Target, a bacterial cytoplasmic protein or one domain of it: MLPDYIAAHKSTSNHKNTLEKDSTCGCFHCLKIVHPREITQWISDKTGPALCPFCGIDAVLGESSGYPITQNLLQQMEKYWFH

Starting binder, a 126-residue nanobody: QVQLVESGGGLVQAGGSLRLSCAASGRGVRTYAMGWFRQAPGKEREIVGAITAISGYPYYADSVRGRVTISRDYAQNTVYLQMNSLKPEDTAVYYCAAFRYTGGWSYLTPGNADYWGQGTQVTVSS

Predicted complex (target, then binder):
């Protein structure tokens, strides 16, 4: 069984329909937590992935992923996926 | 510093295939959005395709769509360009580029690249 900060990666794509209905999402590149309404760019307007409104990286995870959107999780993901 | 090294180029007959690799290494290396570019003699460097940093979502220029596939191996910090059905007009030096800041496909231009590889020659004979 994979750690949450590894397993959550699959929820960073093909997520537009669920992410737009979330109250909270986070970017694990720049570590900002934002409301999905702030997302203005998507690679595919139908499916995503979302691009972070602050850093432009496809590292956006929403609460509909089933993972808590916390600073701790985002920091663990940043360390693993970007270092 | 981050270094990008392309490999896999060579001479191939028209209709043939090649797989190019772009390996990132060095101090401070991390996962990047990656672009493949090419430059034929006397022409401007042009995008071939790109792949997003995390989701692995690919983009292909119209001139190569249906003939190329871009993929990545996160553990090895390597991006691949599989080229099939090669034509003489595909002859060029192929470069990979890394982007630490992205804003969508239109941002992935030569002027916005943070790191470049040295290039690998692809020659397609008729």
């Amino acid at each position: 069984m994979l750690p949450d900060y590894i397993a959550a990666h699959k929820s960073t794509s093909n997520h537009k329909n669920t992410l737009e209905k979330d109250s909270t999402c986070g970017c694990f590149h720049c570590l900002k937590i934002v409301h999905p309404r702030e997302i203005t760019q998507w690679i595919s307007d139908k499916t995503g992935p979302a691009l972070c409104p602050f850093c432009g990286i496809d590292a956006v995870l929403g609460e509909s992923s089933g993972y808590p959107i916390t600073q701790n999780l985002l920091q663990q993901m940043e360390k693993y996926w970007f270092h | 510093q981050v270094q990008l090294v392309e490999s896999g180029g060579g001479l191939v007959q028209a209709g043939g295939s090649l797989r190019l690799s772009c390996a990132a290494s060095g101090r401070g290396v991390r996962t990047y959005a990656m672009g493949w570019f090419r430059q034929a003699p006397g022409k401007e460097r042009e995008i071939v395709g790109a792949i997003t940093a995390i989701s692995g979502y690919p983009y292909y220029a119209d001139s190569v769509r249906g003939r190329v596939t871009i993929s990545r191996d996160y553990a090895q910090n390597t991006v691949y360009l599989q080229m099939n059905s090669l034509k003489p007009e595909d002859t060029a030096v192929y470069y990979c580029a890394a982007f630490r800041y992205t804003g969508g496909w239109s941002y992935l231009t030569p002027g916005n690249a943070d790191y470049w590889g040295q290039g690998t020659q692809v020659t397609v004979s008729s």

The target's site combines helix residues His9, Tyr80, Trp81 and Phe82 with loop residues including Thr12, Ser13, Phe28, His29, Ile43, Pro49 and Asp58. Numbering is sequential along each chain. Mutations are always in the binder, and the residues they contact are the target's. All structures and binding changes here are computed from modelled interfaces, not measured. Each mutant is built on and compared with the working design, the best so far.

The first mutant combines Ser55 to His in CDR2 with Thr102 to Tyr in CDR3. Ser55 hydrogen-bonds to target Asp58 and touches Pro49, while Thr102 rests on target Ile57. The pair is predicted to be strongly deleterious. His55 bonds to Thr12 and Asp58, and Tyr102 meets Leu51, but binder residues 31, 53 and 54 lose hydrogen bonds, perhaps displaced by the larger rings.

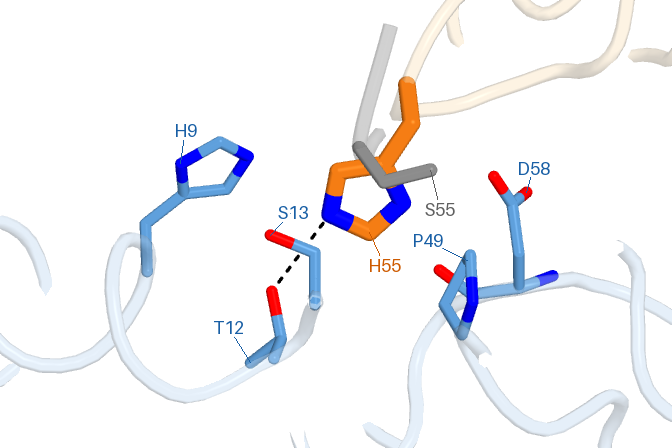
Ser55 to His near Thr12 and Asp58, with the old side chain gray, the new one orange and target residues blue. In every panel, a dashed line is a polar contact in that particular model; the discussion ignores those that don't recur across predictions.

Ile54 to Arg replaces a CDR2 side chain lying against target Thr12, Phe28, Asp58, Ala59 and Phe82. The prediction is deleterious. Arginine reaches Trp81 and bonds to His9, but the backbone bond to His9 disappears. A long, charged group probably suits this aromatic patch poorly.

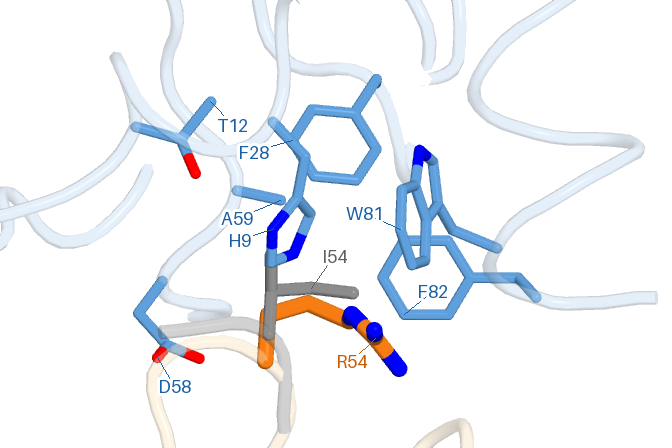
Ile54 to Arg among Phe28, Trp81 and Phe82.

Tyr57 to Ser in CDR2 comes with Gly103 to Ile in CDR3. The tyrosine covers target Ile43, Ser44 and Pro49, and the glycine backbone bonds to Gln41. Together they are predicted to be beneficial, and this becomes the working design. Both new residues make only glancing contact, but the pose shifts, bringing binder Arg30 onto Trp81 and Thr31 onto His29. The gain may come from this reseating.

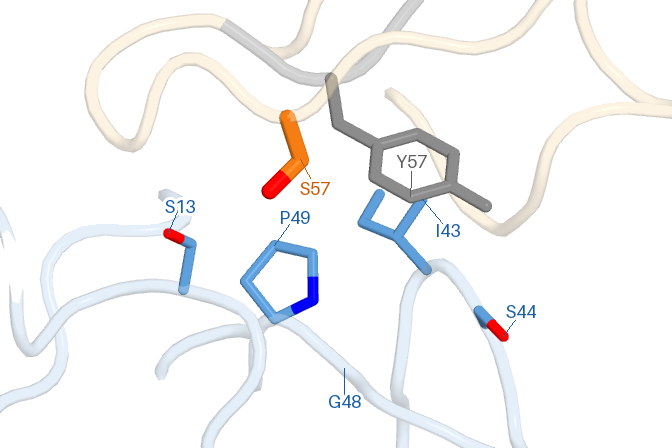
Tyr57 to Ser beside Ile43, Ser44 and Pro49.

Ile103 to Gly reverts a residue that only grazes target Gln41, Trp42 and Leu51. This is predicted to be strongly deleterious. Far from the mutation, Arg30 loses its bond to Trp81 and its contact with Phe82, and Thr31 leaves His29. Isoleucine therefore matters alongside Ser57, possibly by steadying CDR3 and the pose.

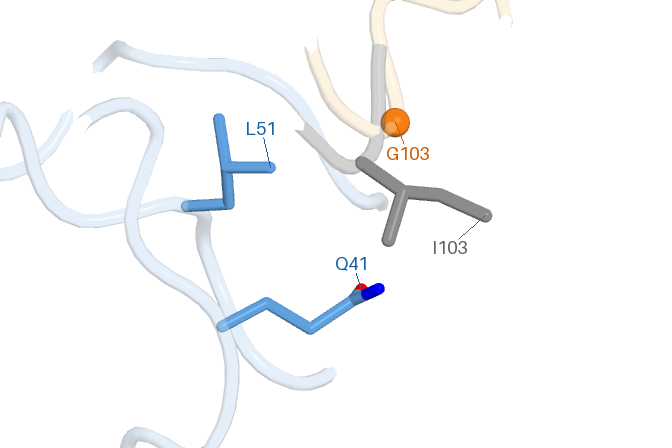
Ile103 to Gly near Gln41 and Leu51.

Ile54 to Val is paired with Thr102 to Ile. In the working design, Ile54 contacts target Phe28, Trp81 and Phe82, among others, and Thr102 sits on Ile43. The model predicts a strongly deleterious effect. Val54 and Arg30 both lose their packing against Trp81, while Ile102 stays on Ile43. These modest differences do not explain so large a drop.

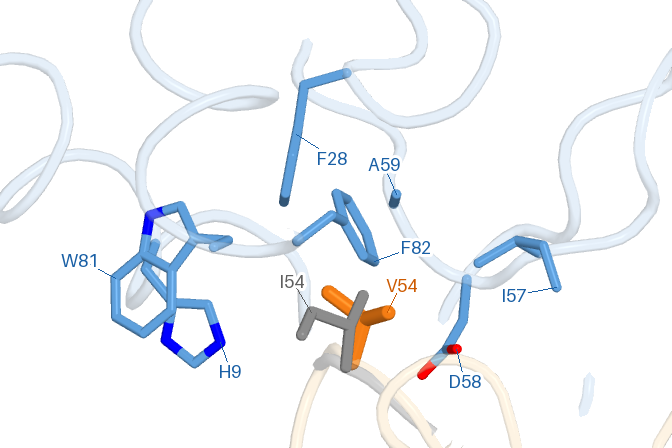
Ile54 to Val near Phe28, Trp81 and Phe82.

Arg30 to Trp alters a CDR1 residue that bonds to the backbone of target Trp81 and His83 and lies against Phe82. It is predicted to be strongly deleterious, and no reliable pose emerges. A rigid indole probably cannot replace arginine's flexible reach and hydrogen-bond donors at the target's C-terminus.

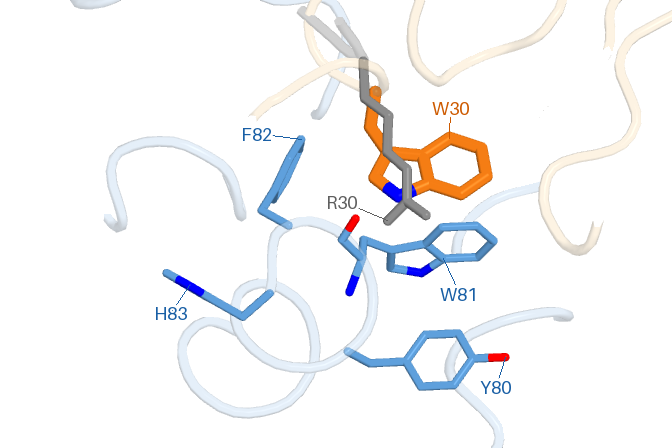
Arg30 to Trp beside Trp81, Phe82 and His83.

Thr31 to Ile in CDR1 accompanies Ile54 to Arg. Thr31 touches target His29, Ile57 and Phe82, and Ile54 fills the neighbouring aromatic patch. The combination is predicted to be strongly deleterious, leaving the binding mode uncertain. Arg54 was already unfavorable alone in the starting design, so the share due to Ile31 is unknown.

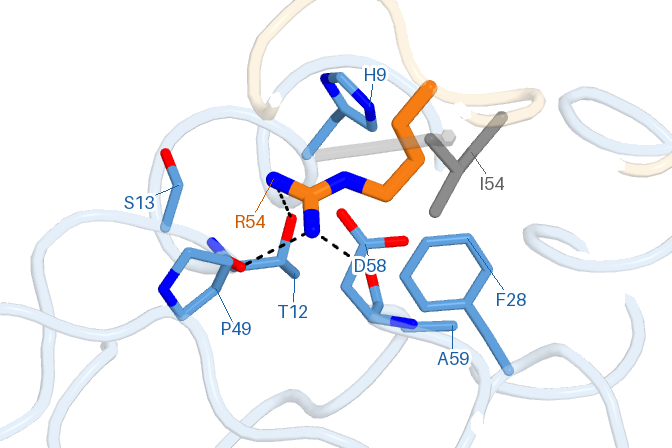
Ile54 to Arg near His9, Phe28 and Asp58.

Ser55 to Phe replaces a small residue tucked against target Thr12 and Pro49, its hydroxyl bonded to Asp58. The predicted effect is strongly deleterious. The ring reaches His9 and Asn14, but the side-chain bond is gone and CDR1 loses contacts, suggesting that the bulk disturbs the fit.

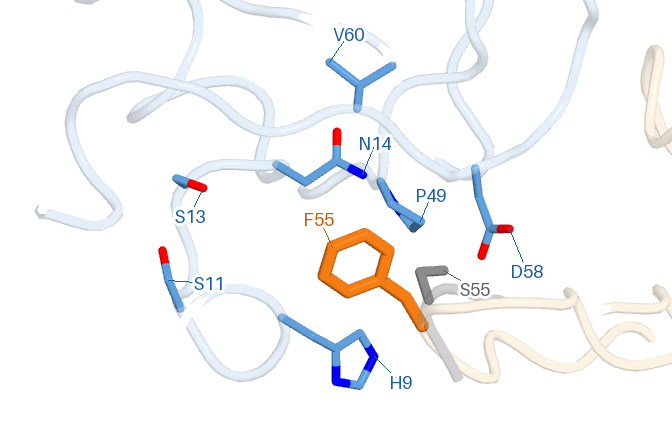
Ser55 to Phe near His9, Asn14 and Asp58.

Ser55 to Tyr exchanges the same Asp58-bonded serine for an aromatic that also carries a hydroxyl. This is predicted to be strongly deleterious, with no dependable pose. The hydroxyl probably sits too far from the backbone to stand in for serine's.

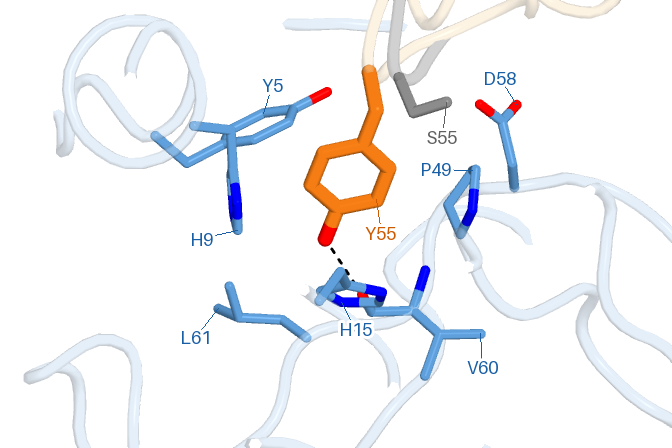
Ser55 to Tyr near His9, Pro49 and Asp58.

Ser55 to Ile and Gly56 to His change adjacent CDR2 residues, the first bonded to target Asp58 and the second just brushing it. The pair is predicted to be strongly deleterious, and the model cannot place the binder confidently. Crowding in the loop is plausible, though the two effects cannot be separated.

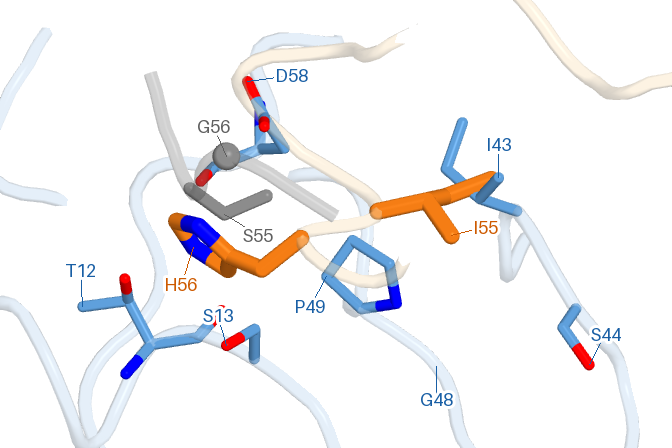
Ser55 to Ile and Gly56 to His, laid onto the earlier design's pose near Pro49 and Asp58.

Thr31 to Val and Ser55 to Asp each remove a hydroxyl, one beside target His29 and Phe82, the other bonded to Asp58. The prediction is strongly deleterious, without a trustworthy pose. Repulsion between the new aspartate and Asp58 is a likely contributor, although Val31 may also play a part.

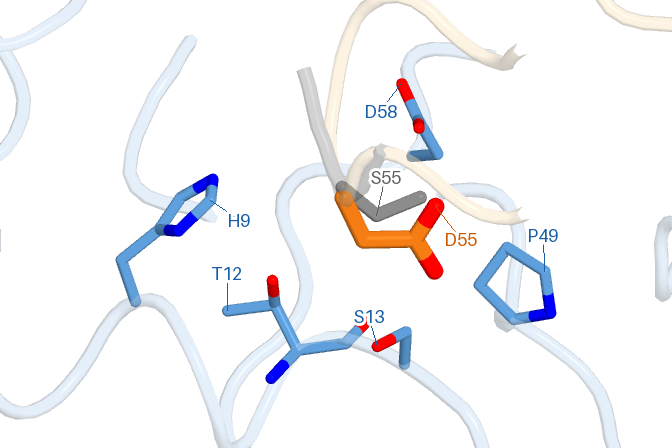
Ser55 to Asp, laid onto the earlier design's pose near Thr12 and Asp58.

Ile54 to Gly removes the side chain that meets target Phe28, Asp58, Ala59, Trp81 and Phe82. This is predicted to be beneficial and is carried into the working design. The packing goes, but the backbone bonds to His9 and Asp58 remain. Binder Thr52 now packs against Asp58, Ser55 reaches Ser13, and Arg30 bonds to the Tyr80 backbone. Glycine may let CDR2 settle in a way that larger residues prevent.

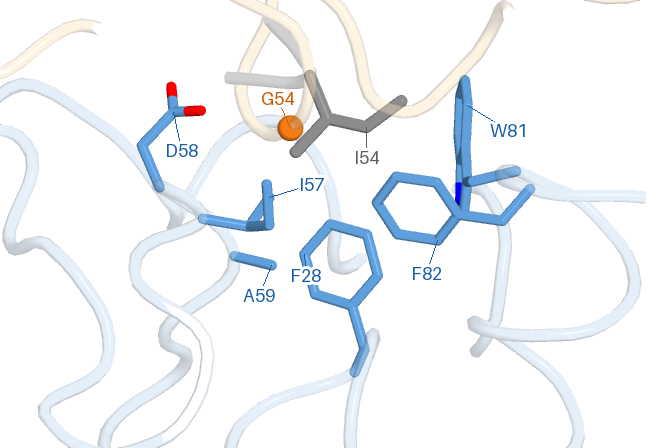
Ile54 to Gly near Phe28, Asp58 and Phe82.

Ser55 to Gly trims the next residue, which now touches target Thr12, Ser13 and Pro49 and bonds to Asp58 through both backbone and side chain. It is predicted to be strongly deleterious. Gly55 merely skims His9 and Asp58, so small size alone seems insufficient without the hydroxyl.

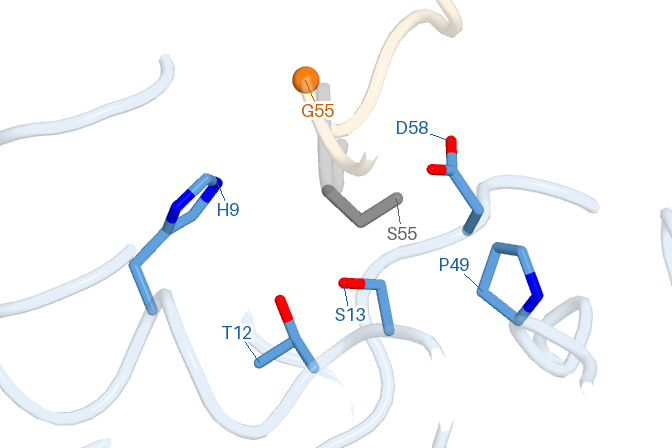
Ser55 to Gly near His9 and Asp58.

Thr52 to Lys changes a CDR2 residue that contacts target Ile43 and hydrogen-bonds to Asp58. The predicted result is strongly deleterious, and no clear pose is found. Although its charge complements aspartate, lysine is probably too long for a space that threonine fits.

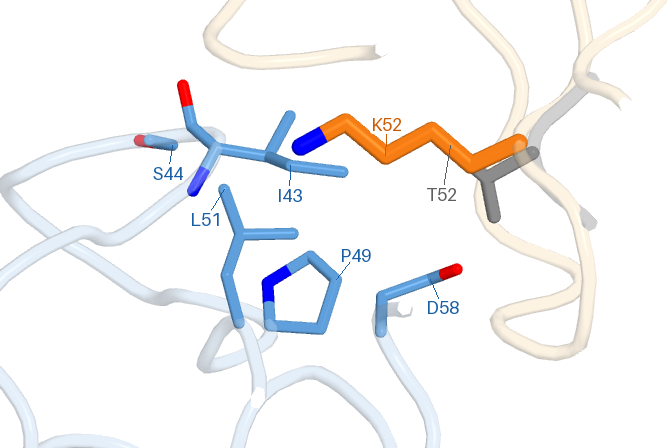
Thr52 to Lys, laid onto the earlier design's pose near Ile43 and Asp58.

Ser55 to Lys and Ser57 to Lys replace serines that both touch target Pro49, with Ser55 also bonded to Asp58. This mutant is predicted to be strongly deleterious and has no settled pose. Long cationic chains may crowd the site, and target Lys10 nearby could repel them.

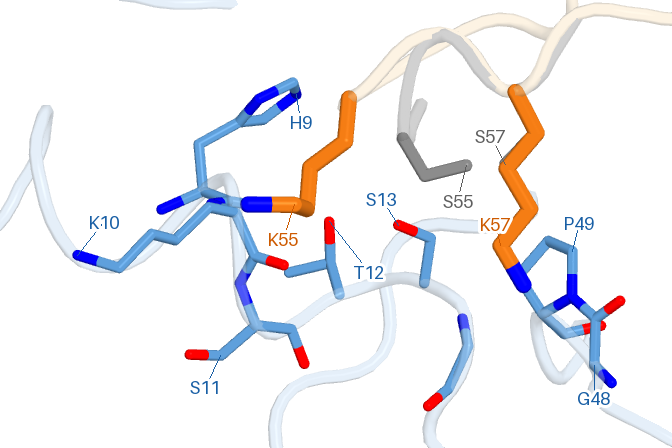
Ser55 to Lys and Ser57 to Lys, laid onto the earlier design's pose near Lys10, Ser13 and Pro49.

Thr31 to Leu is combined with Ser55 to His. The threonine lies against target His29 and Phe82, and the serine bonds to Asp58. A strongly deleterious effect is predicted. Leu31 keeps the same partners. His55 retains its backbone bonds and reaches Lys10, but loses the side-chain bond and Pro49, which may account for the drop.

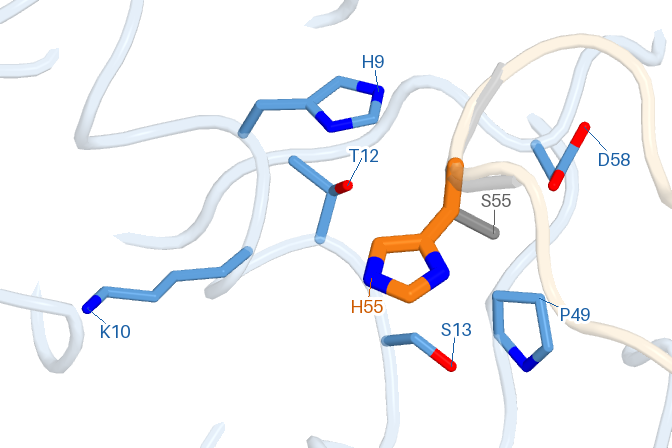
Ser55 to His near Lys10, Thr12 and Asp58.

Ser55 to His on its own again replaces the serine between target Pro49 and Asp58. It is predicted to be strongly deleterious, so histidine needs no accompanying mutation to cause a large loss. The same contacts disappear, and a new bond from binder Ser57 to Ser13 apparently cannot compensate.

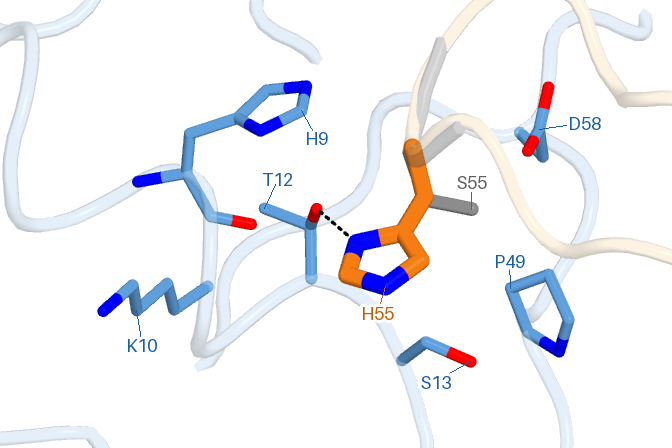
Ser55 to His alone near Ser13, Pro49 and Asp58.

Ser55 to Ile puts a branched hydrocarbon where the hydroxyl meets target Asp58. The model predicts this to be strongly deleterious. Isoleucine contacts Thr12, Asn14 and Phe28 and keeps the backbone bonds, but nonpolar packing seems a poor trade for serine's compact bond to the carboxylate.

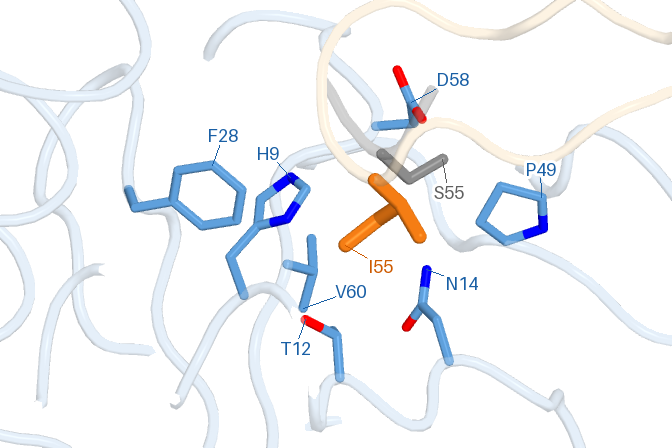
Ser55 to Ile near Asn14, Phe28 and Asp58.

Ser55 to Lys is joined by Gly104 to Met in CDR3. The serine bonds to target Asp58, while the glycine lightly touches Ile43. The pair is predicted to be strongly deleterious, with no credible pose. Losing Ser55 could be enough, so little is learned about methionine.

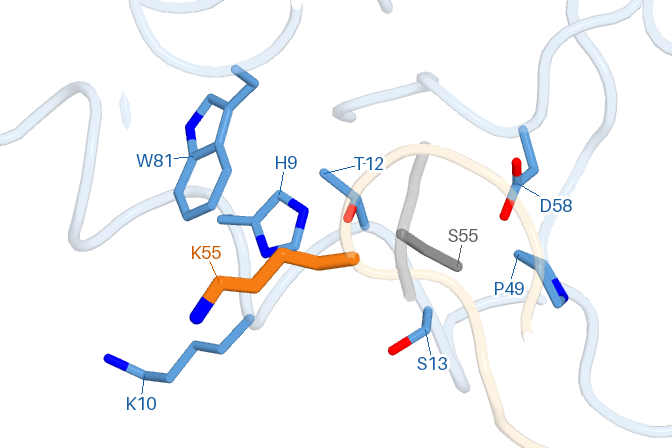
Ser55 to Lys, laid onto the earlier design's pose near Lys10 and Asp58.

The best design overall carries Ile54 to Gly, Tyr57 to Ser and Gly103 to Ile. It is predicted to bind far better than the start, with a confidently modelled interface.

Its sequence is: QVQLVESGGGLVQAGGSLRLSCAASGRGVRTYAMGWFRQAPGKEREIVGAITAGSGSPYYADSVRGRVTISRDYAQNTVYLQMNSLKPEDTAVYYCAAFRYTIGWSYLTPGNADYWGQGTQVTVSS

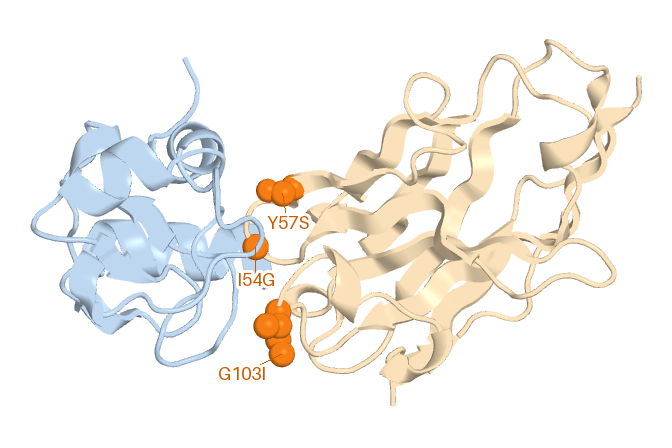
The whole final complex, target pale blue and binder pale orange, with side chains that differ from the start as orange spheres.

Against this target, the predictions favor a compact CDR2 built around target Asp58. Binder Thr52 and Ser55 supply short hydroxyl side chains, while Gly54 bonds through its backbone to His9 and Asp58. Ser57 rests on Pro49, and is favored together with Ile103, which matters despite little direct contact. In CDR1, flexible Arg30 bonds to the target's C-terminal backbone, and Thr31 meets His29 and Phe82. Binder Thr102 and Trp105 cover Ile43, and framework Tyr74 lies on Trp81, though the last two were never varied.

The predictions disfavor every tested replacement of Ser55, along with arginine at 54, lysine at 52, tryptophan at 30 and a return to glycine at 103. Around Asp58, they favor well-placed hydrogen bonds over added bulk or charge.